# Side-chain swaps in a nanobody against a WYL domain protein

Target, a WYL domain-containing protein from Bacillota: MRKSGRCSLKPKLEFADVLATLQTNIKIRIHKSIVDRVLDYCSYENFIPDDKEHYIVSFPFIENDYYYDIVLSFGDKCVCLEPLHVREKMKQRIYDIASLYKK

Starting nanobody, numbered sequentially like the target: QVQLVESGGGLVQAGGSLRLSCAASGYTSRILISGWYRQAPGKERELVAGIVTVNGKTYYADSVKGRFTISRDNAKNTVYLQMNSLKPEDTAVYYCAALVLGRTLYIYWGQGTQVTVSS

Here is the predicted structure of the unmutated complex.
Amino acid sequence: MRKSGRCSLKPKLEFADVLATLQTNIKIRIHKSIVDRVLDYCSYENFIPDDKEHYIVSFPFIENDYYYDIVLSFGDKCVCLEPLHVREKMKQRIYDIASLYKK
Amino acid sequence: QVQLVESGGGLVQAGGSLRLSCAASGYTSRILISGWYRQAPGKERELVAGIVTVNGKTYYADSVKGRFTISRDNAKNTVYLQMNSLKPEDTAVYYCAALVLGRTLYIYWGQGTQVTVSS
Repeated sequence: MRKSGRCSLKPKLEFADVLATLQTNIKIRIHKSIVDRVLDYCSYENFIPDDKEHYIVSFPFIENDYYYDIVLSFGDKCVCLEPLHVREKMKQRIYDIASLYKK
Repeated sequence: QVQLVESGGGLVQAGGSLRLSCAASGYTSRILISGWYRQAPGKERELVAGIVTVNGKTYYADSVKGRFTISRDNAKNTVYLQMNSLKPEDTAVYYCAALVLGRTLYIYWGQGTQVTVSS
């Protein structure tokens, strides 16, 4: 995280500092067909090959509707692996969407 | 488009207490962090306290820890700052602020409420 940039000055509280405590990385498994889309949000250093067709990606994430919507936009080419609570919230969102389409 | 309206400022003797309120309206579901900034004459605006919408975690400037408490009433979309053991150096205009996530990050500001602590 970016805490060391102020070691010579008295730290001040800013929204940016609070925001940094919210940001984490989630582990997603993606199909190679969406690599260019995922690169809009992070760099290749976040990618680890999983097999010939897939990568495991350390994806920047904040737990809000905007970031859940980004991950959801990757469709069936992406699954959230970790952490469990984010994976479960993704599952619930997908279930809720599917429920609108039952009829 | 978030609108923030502060209330509760005023004049108080040192050692006294005040409670500030900030009512939010508009697209409040996108607020990530609510907080209070203050600006004393001739000084830069500083964040005094913040509260994270999703988990309720609170953050305080060192100068107010143990004296000020931020809280949120989700049903009323209102954020409070309880200020106890007030000191003359707490004299400032207090601004409610909200960090909102849209396509980019935006900070929305209230108009400010004056807090004056007399010795």

The site joined a largely hydrophobic helical face of the target (F15, V18, L19, T21, L22) to the nearby N64, Y66 and Y67. In the starting model, the binder's Y37, L47, A97, L99 and I107 gathered around target F15, while its I33 spanned the face and its L101 reached the tyrosines. All structures here were computed, and every verdict on binding is a prediction from those models, not a measurement.

## 1. R103P and I107T

Together, these CDR3 swaps were predicted to strengthen binding. P103 settled against target Y66, which the arginine had only grazed, and T107 kept the isoleucine's contact with target F15. Elsewhere, binder R30 gained a salt bridge to target D69, and binder L32 and L101 reached target L22 and I62, respectively. Neither swap could be credited alone, and both were carried forward.

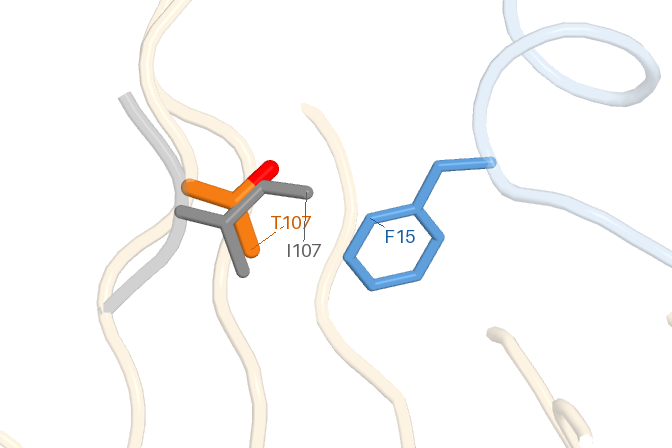
I107T beside target F15, with the old side chain in gray, the new one in orange and target residues in blue. In every panel, a dashed line is a polar contact in that particular model; the text follows the consensus of the predictions, so the two can differ.

## 2. V54Y

This CDR2 mutant outperformed the best design so far in silico and replaced it. Valine had met only target E63, whereas the tyrosine also covered L22, I62 and N64. The broader ring probably buried more surface, and binder Y37 gained a hydrogen bond to the target's F15 backbone. Binder R30's salt bridge and L101's contact with target I62 were lost.

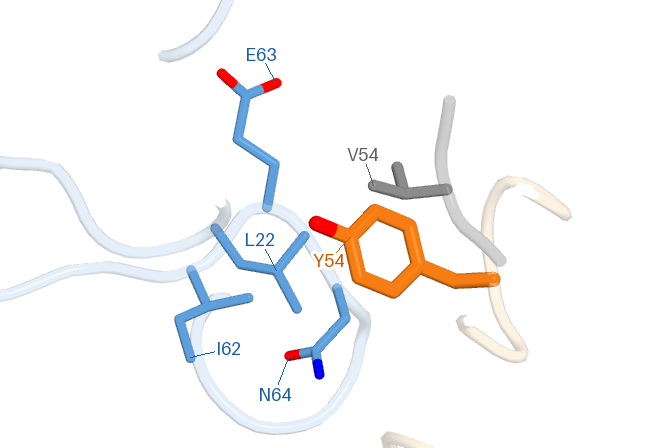
V54Y with target L22, I62, E63 and N64.

## 3. L101W

Tryptophan at this CDR3 position was predicted to weaken binding. It lay against target Y66 as leucine had, but binder R30 lost Y66 and binder L32 lost target L22. The bulky indole may have disturbed CDR1, at a cost that new packing between binder Y59 and target T21 did not offset. Leucine stayed.

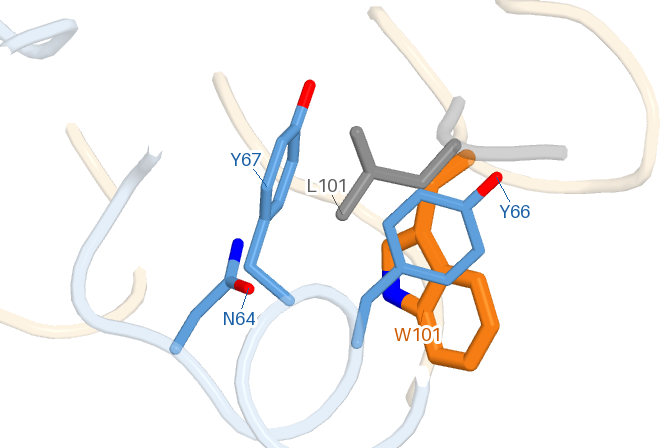
L101W with target N64, Y66 and Y67.

## 4. A97M and P103L

This CDR3 pair was predicted to be severely damaging and was dropped. A97 had rested against target F15 and P103 had only skimmed target Y66, but the mutant could not be placed reliably on the target. Methionine may have overfilled the space beside F15, or losing proline may have loosened the loop; the two effects could not be separated.

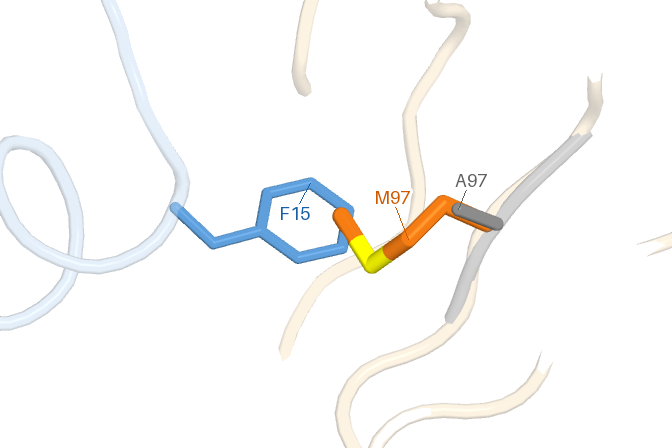
A97M near target F15, with the mutant laid onto the earlier design's pose.

## 5. I33W

The CDR1 swap I33W was predicted to impair binding greatly. Isoleucine had nestled among target F15, V18, L19 and L22, and with tryptophan no dependable binding arrangement emerged. The indole was probably too large for this central hydrophobic spot, so I33 was retained.

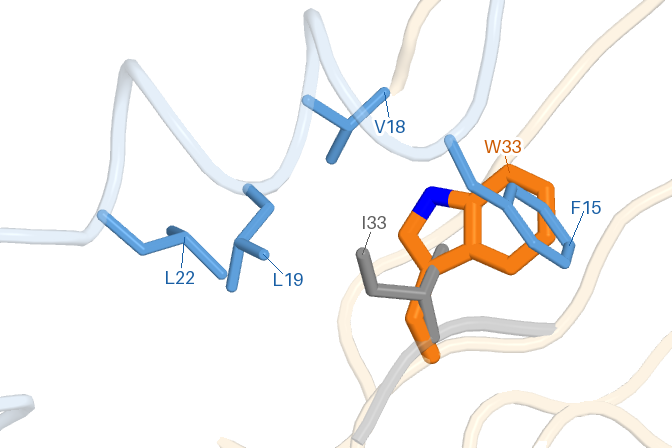
I33W among target F15, V18, L19 and L22, superimposed on the earlier design's pose.

## 6. L101G

With glycine at this CDR3 position, the mutant underperformed in silico and was set aside. Leucine's packing against target Y66 dwindled to a faint contact, and binder L32 lost target L22. Since tryptophan had also fallen short, the position seemed to suit a medium-sized hydrophobic side chain.

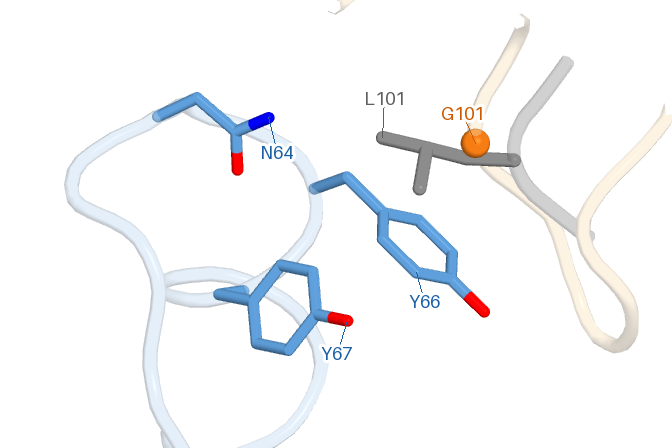
L101G with target N64, Y66 and Y67.

## 7. R30Y

The R30Y mutant, changed in CDR1, was expected to be a much stronger binder. Arginine had simply leaned on target Y66. Tyrosine lay against D65 and Y66 and hydrogen-bonded to D69, a plausible use of a flat ring with a polar tip. The backbones of binder Y30 and I31 also formed hydrogen bonds to target N64.

Binder L101 picked up target I62 and N64 as binder Y54 released them, and binder L105 left target L19. This became the best design so far.

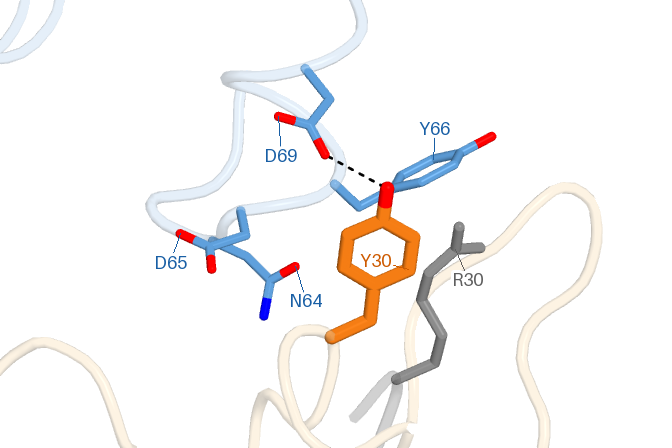
R30Y with target N64, D65, Y66 and D69.

## 8. G102T

Threonine at this CDR3 position was predicted to weaken binding sharply. The glycine backbone had hydrogen-bonded to target Y66, which threonine merely brushed. Binder I31 also lost its bond to target N64, although binder L105 regained target L19. A branched residue may have resisted the backbone shape that glycine allowed, and G102 was kept.

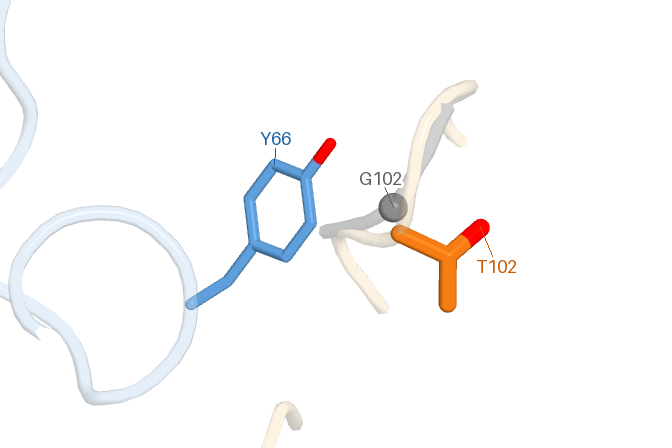
G102T beside target Y66.

## 9. V52F and Y54F

The double CDR2 mutant underperformed by a wide margin in silico and was discarded. F52 added target V18 to valine's contact with L22, and F54 added L22 to tyrosine's contact with E63. However, binder Y30 and I31 lost their backbone bonds to target N64, and binder Y59 lost target L13. Extra local packing apparently came at the expense of the wider fit, though neither swap was isolated.

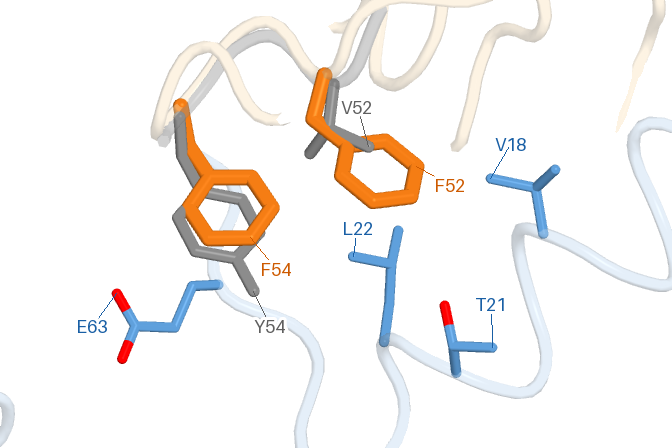
V52F and Y54F with target V18, T21, L22 and E63.

## 10. I33L

This CDR1 swap was predicted to be tolerated, leaving binding about the same. Leucine kept target F15, V18 and L22 but missed L19, and binder Y59 lost its hydrogen bond to target T21. An aliphatic side chain of equal size seemed sufficient here. With no clear gain, isoleucine remained.

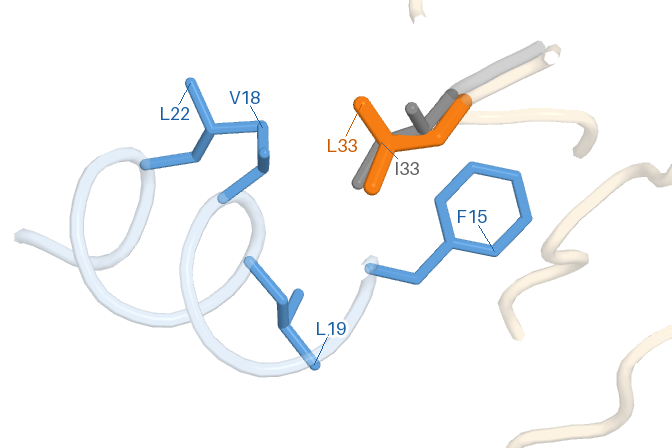
I33L among target F15, V18, L19 and L22.

## 11. Y30T

Y30T in CDR1 was predicted to be highly damaging and was not adopted. Threonine made no lasting contact in place of tyrosine's interactions with target N64, D65, Y66 and D69, probably because it was too short. Binder I31 lost its bond to N64, and binder Y59 and L99 lost target L13 and L19, respectively. Binder Y54 regained target I62 and N64, but this did not compensate.

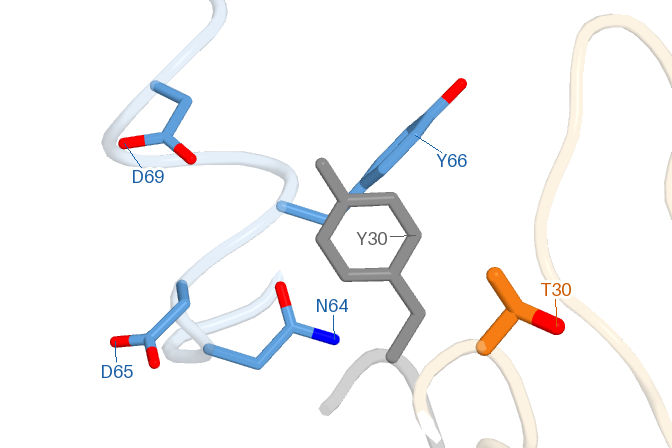
Y30T with target N64, D65, Y66 and D69.

## 12. V52L

Leucine at this CDR2 position was predicted to impair binding. Like valine it touched target L22, but binder I33 lost target L19, and binder Y30 and I31 lost their backbone bonds to target N64. The binder's L101 backbone bonded to N64 instead, and its L105 reached L19. Even this small enlargement may have shifted CDR1, so valine stayed.

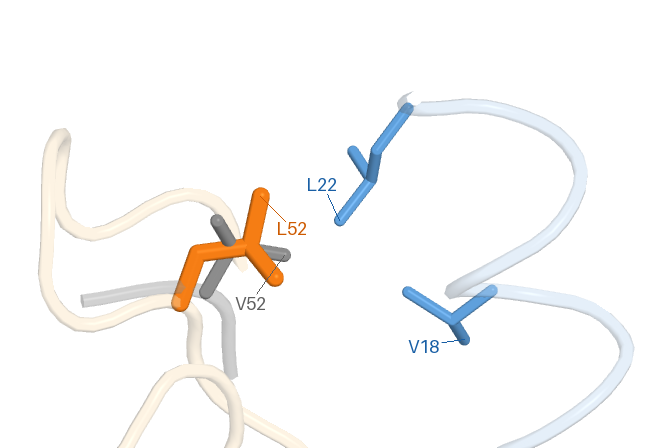
V52L beside target V18 and L22.

## 13. Y30N

The CDR1 mutant Y30N was expected to be a far weaker binder. Asparagine only grazed target Y66, giving up tyrosine's packing and its hydrogen bonds to target N64 and D69. Binder I31 again lost its bond to N64. As with threonine, polarity without the ring's reach and surface appeared insufficient, and Y30 was retained.

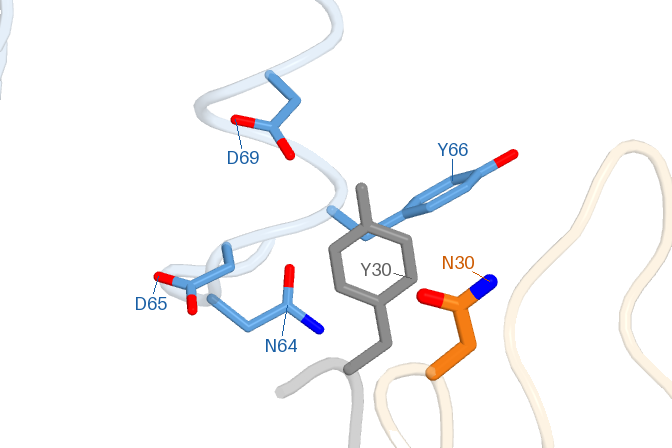
Y30N with target N64, D65, Y66 and D69.

## 14. L101F

Phenylalanine at this CDR3 position was predicted to weaken binding greatly. Leucine had contacted target I62, N64, Y66 and Y67. The ring kept I62 but left the tyrosines for L19, while its backbone bonded to N64. The binder's backbone bonds from Y30 and I31 to N64, and from G102 to Y66, all disappeared. As with tryptophan, aromatic bulk seemed to unsettle its neighbors, and leucine was kept.

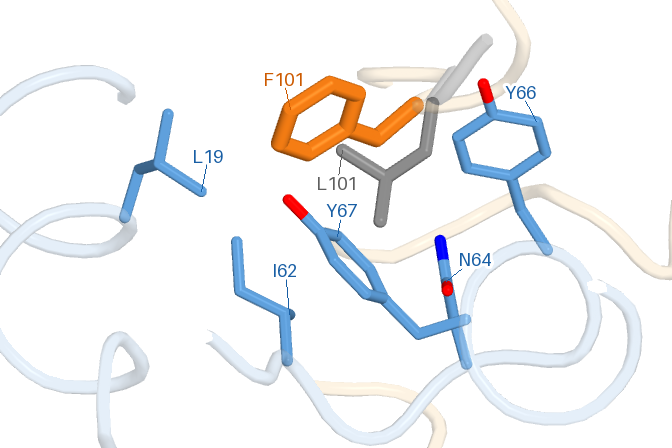
L101F with target L19, I62, N64, Y66 and Y67.

## 15. V52W

In silico, this CDR2 mutant underperformed heavily and was dropped. Tryptophan added target E63 to valine's contact with L22, but much of the V52L pattern returned. Binder L101 bonded to target N64 in place of Y30 and I31, and binder I33 lost target L19. Every larger residue tried at position 52 had coincided with the loss of those CDR1 bonds, suggesting little spare room.

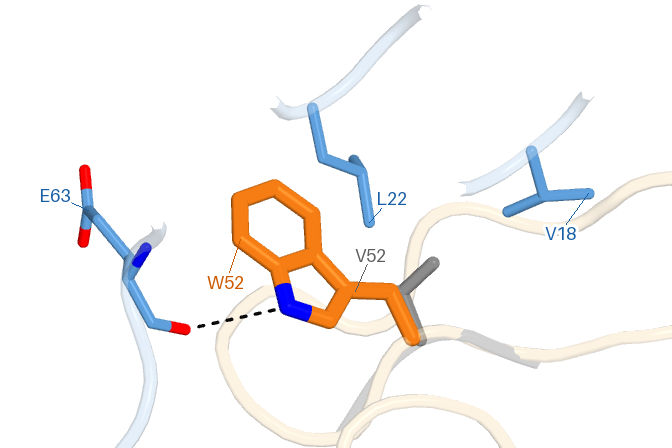
V52W with target V18, L22 and E63.

## 16. S29R and S34T

These CDR1 swaps were jointly predicted to improve binding, and both were kept. S29 had only skimmed target N64 and D65, whereas R29 lay along D65 and formed salt bridges with D65 and D69, despite the like charge of target R93 nearby. T34, like the serine before it, made only marginal contact with target F15. The charge pairing was a plausible explanation, but neither swap was tested alone.

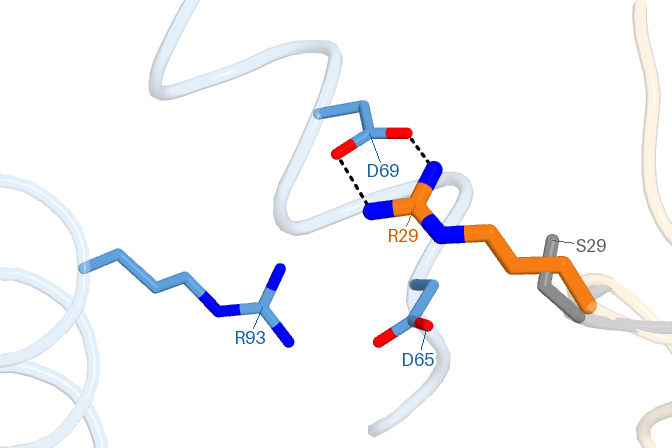
S29R with target D65, D69 and R93.

## What the predictions favored

The best design overall carried S29R, R30Y, S34T, V54Y, R103P and I107T. Its interface was modeled with confidence, and it was expected to be a much stronger binder than the starting nanobody.

Final sequence: QVQLVESGGGLVQAGGSLRLSCAASGYTRYILITGWYRQAPGKERELVAGIVTYNGKTYYADSVKGRFTISRDNAKNTVYLQMNSLKPEDTAVYYCAALVLGPTLYTYWGQGTQVTVSS

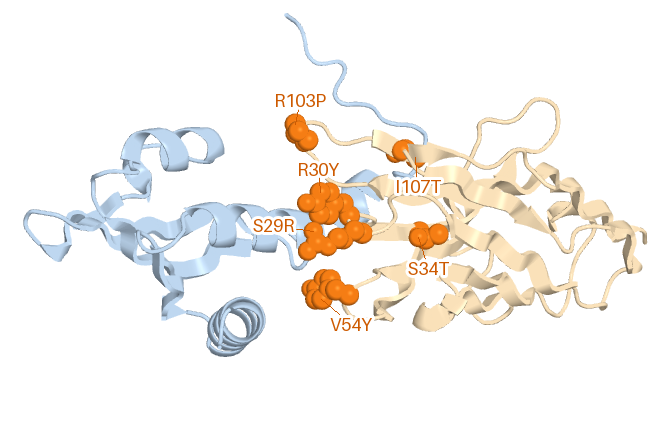
The final complex, with the target in pale blue, the binder in pale orange and side chains that differ from the start as orange spheres.

On the target's F15, V18, L19 and L22 face, the predictions favored compact hydrophobic binder residues: isoleucine or leucine at 33 and valine at 52. Binder Y37, L47, A97, L99 and T107 surrounded F15, with Y59 bonding to target T21 and E44 pairing with target K12, though none was varied alone. Tyrosine was preferred to valine at binder position 54, beside target E63.

Along the target's I62 to D69 stretch, the models favored tyrosine at binder position 30, leucine at 101 and glycine at 102. Arginine at 29, facing the target's aspartates, and proline at 103, against its Y66, each belonged to a favorable pair of swaps.

The predictions argued against tryptophan at 33, larger residues at 52, short polar residues at 30, aromatics or glycine at 101, threonine at 102, and A97M combined with P103L. Above all, they favored preserving the backbone hydrogen bonds from CDR1 to target N64: once these had formed, every mutant that broke one was predicted to bind more weakly, whatever it gained elsewhere.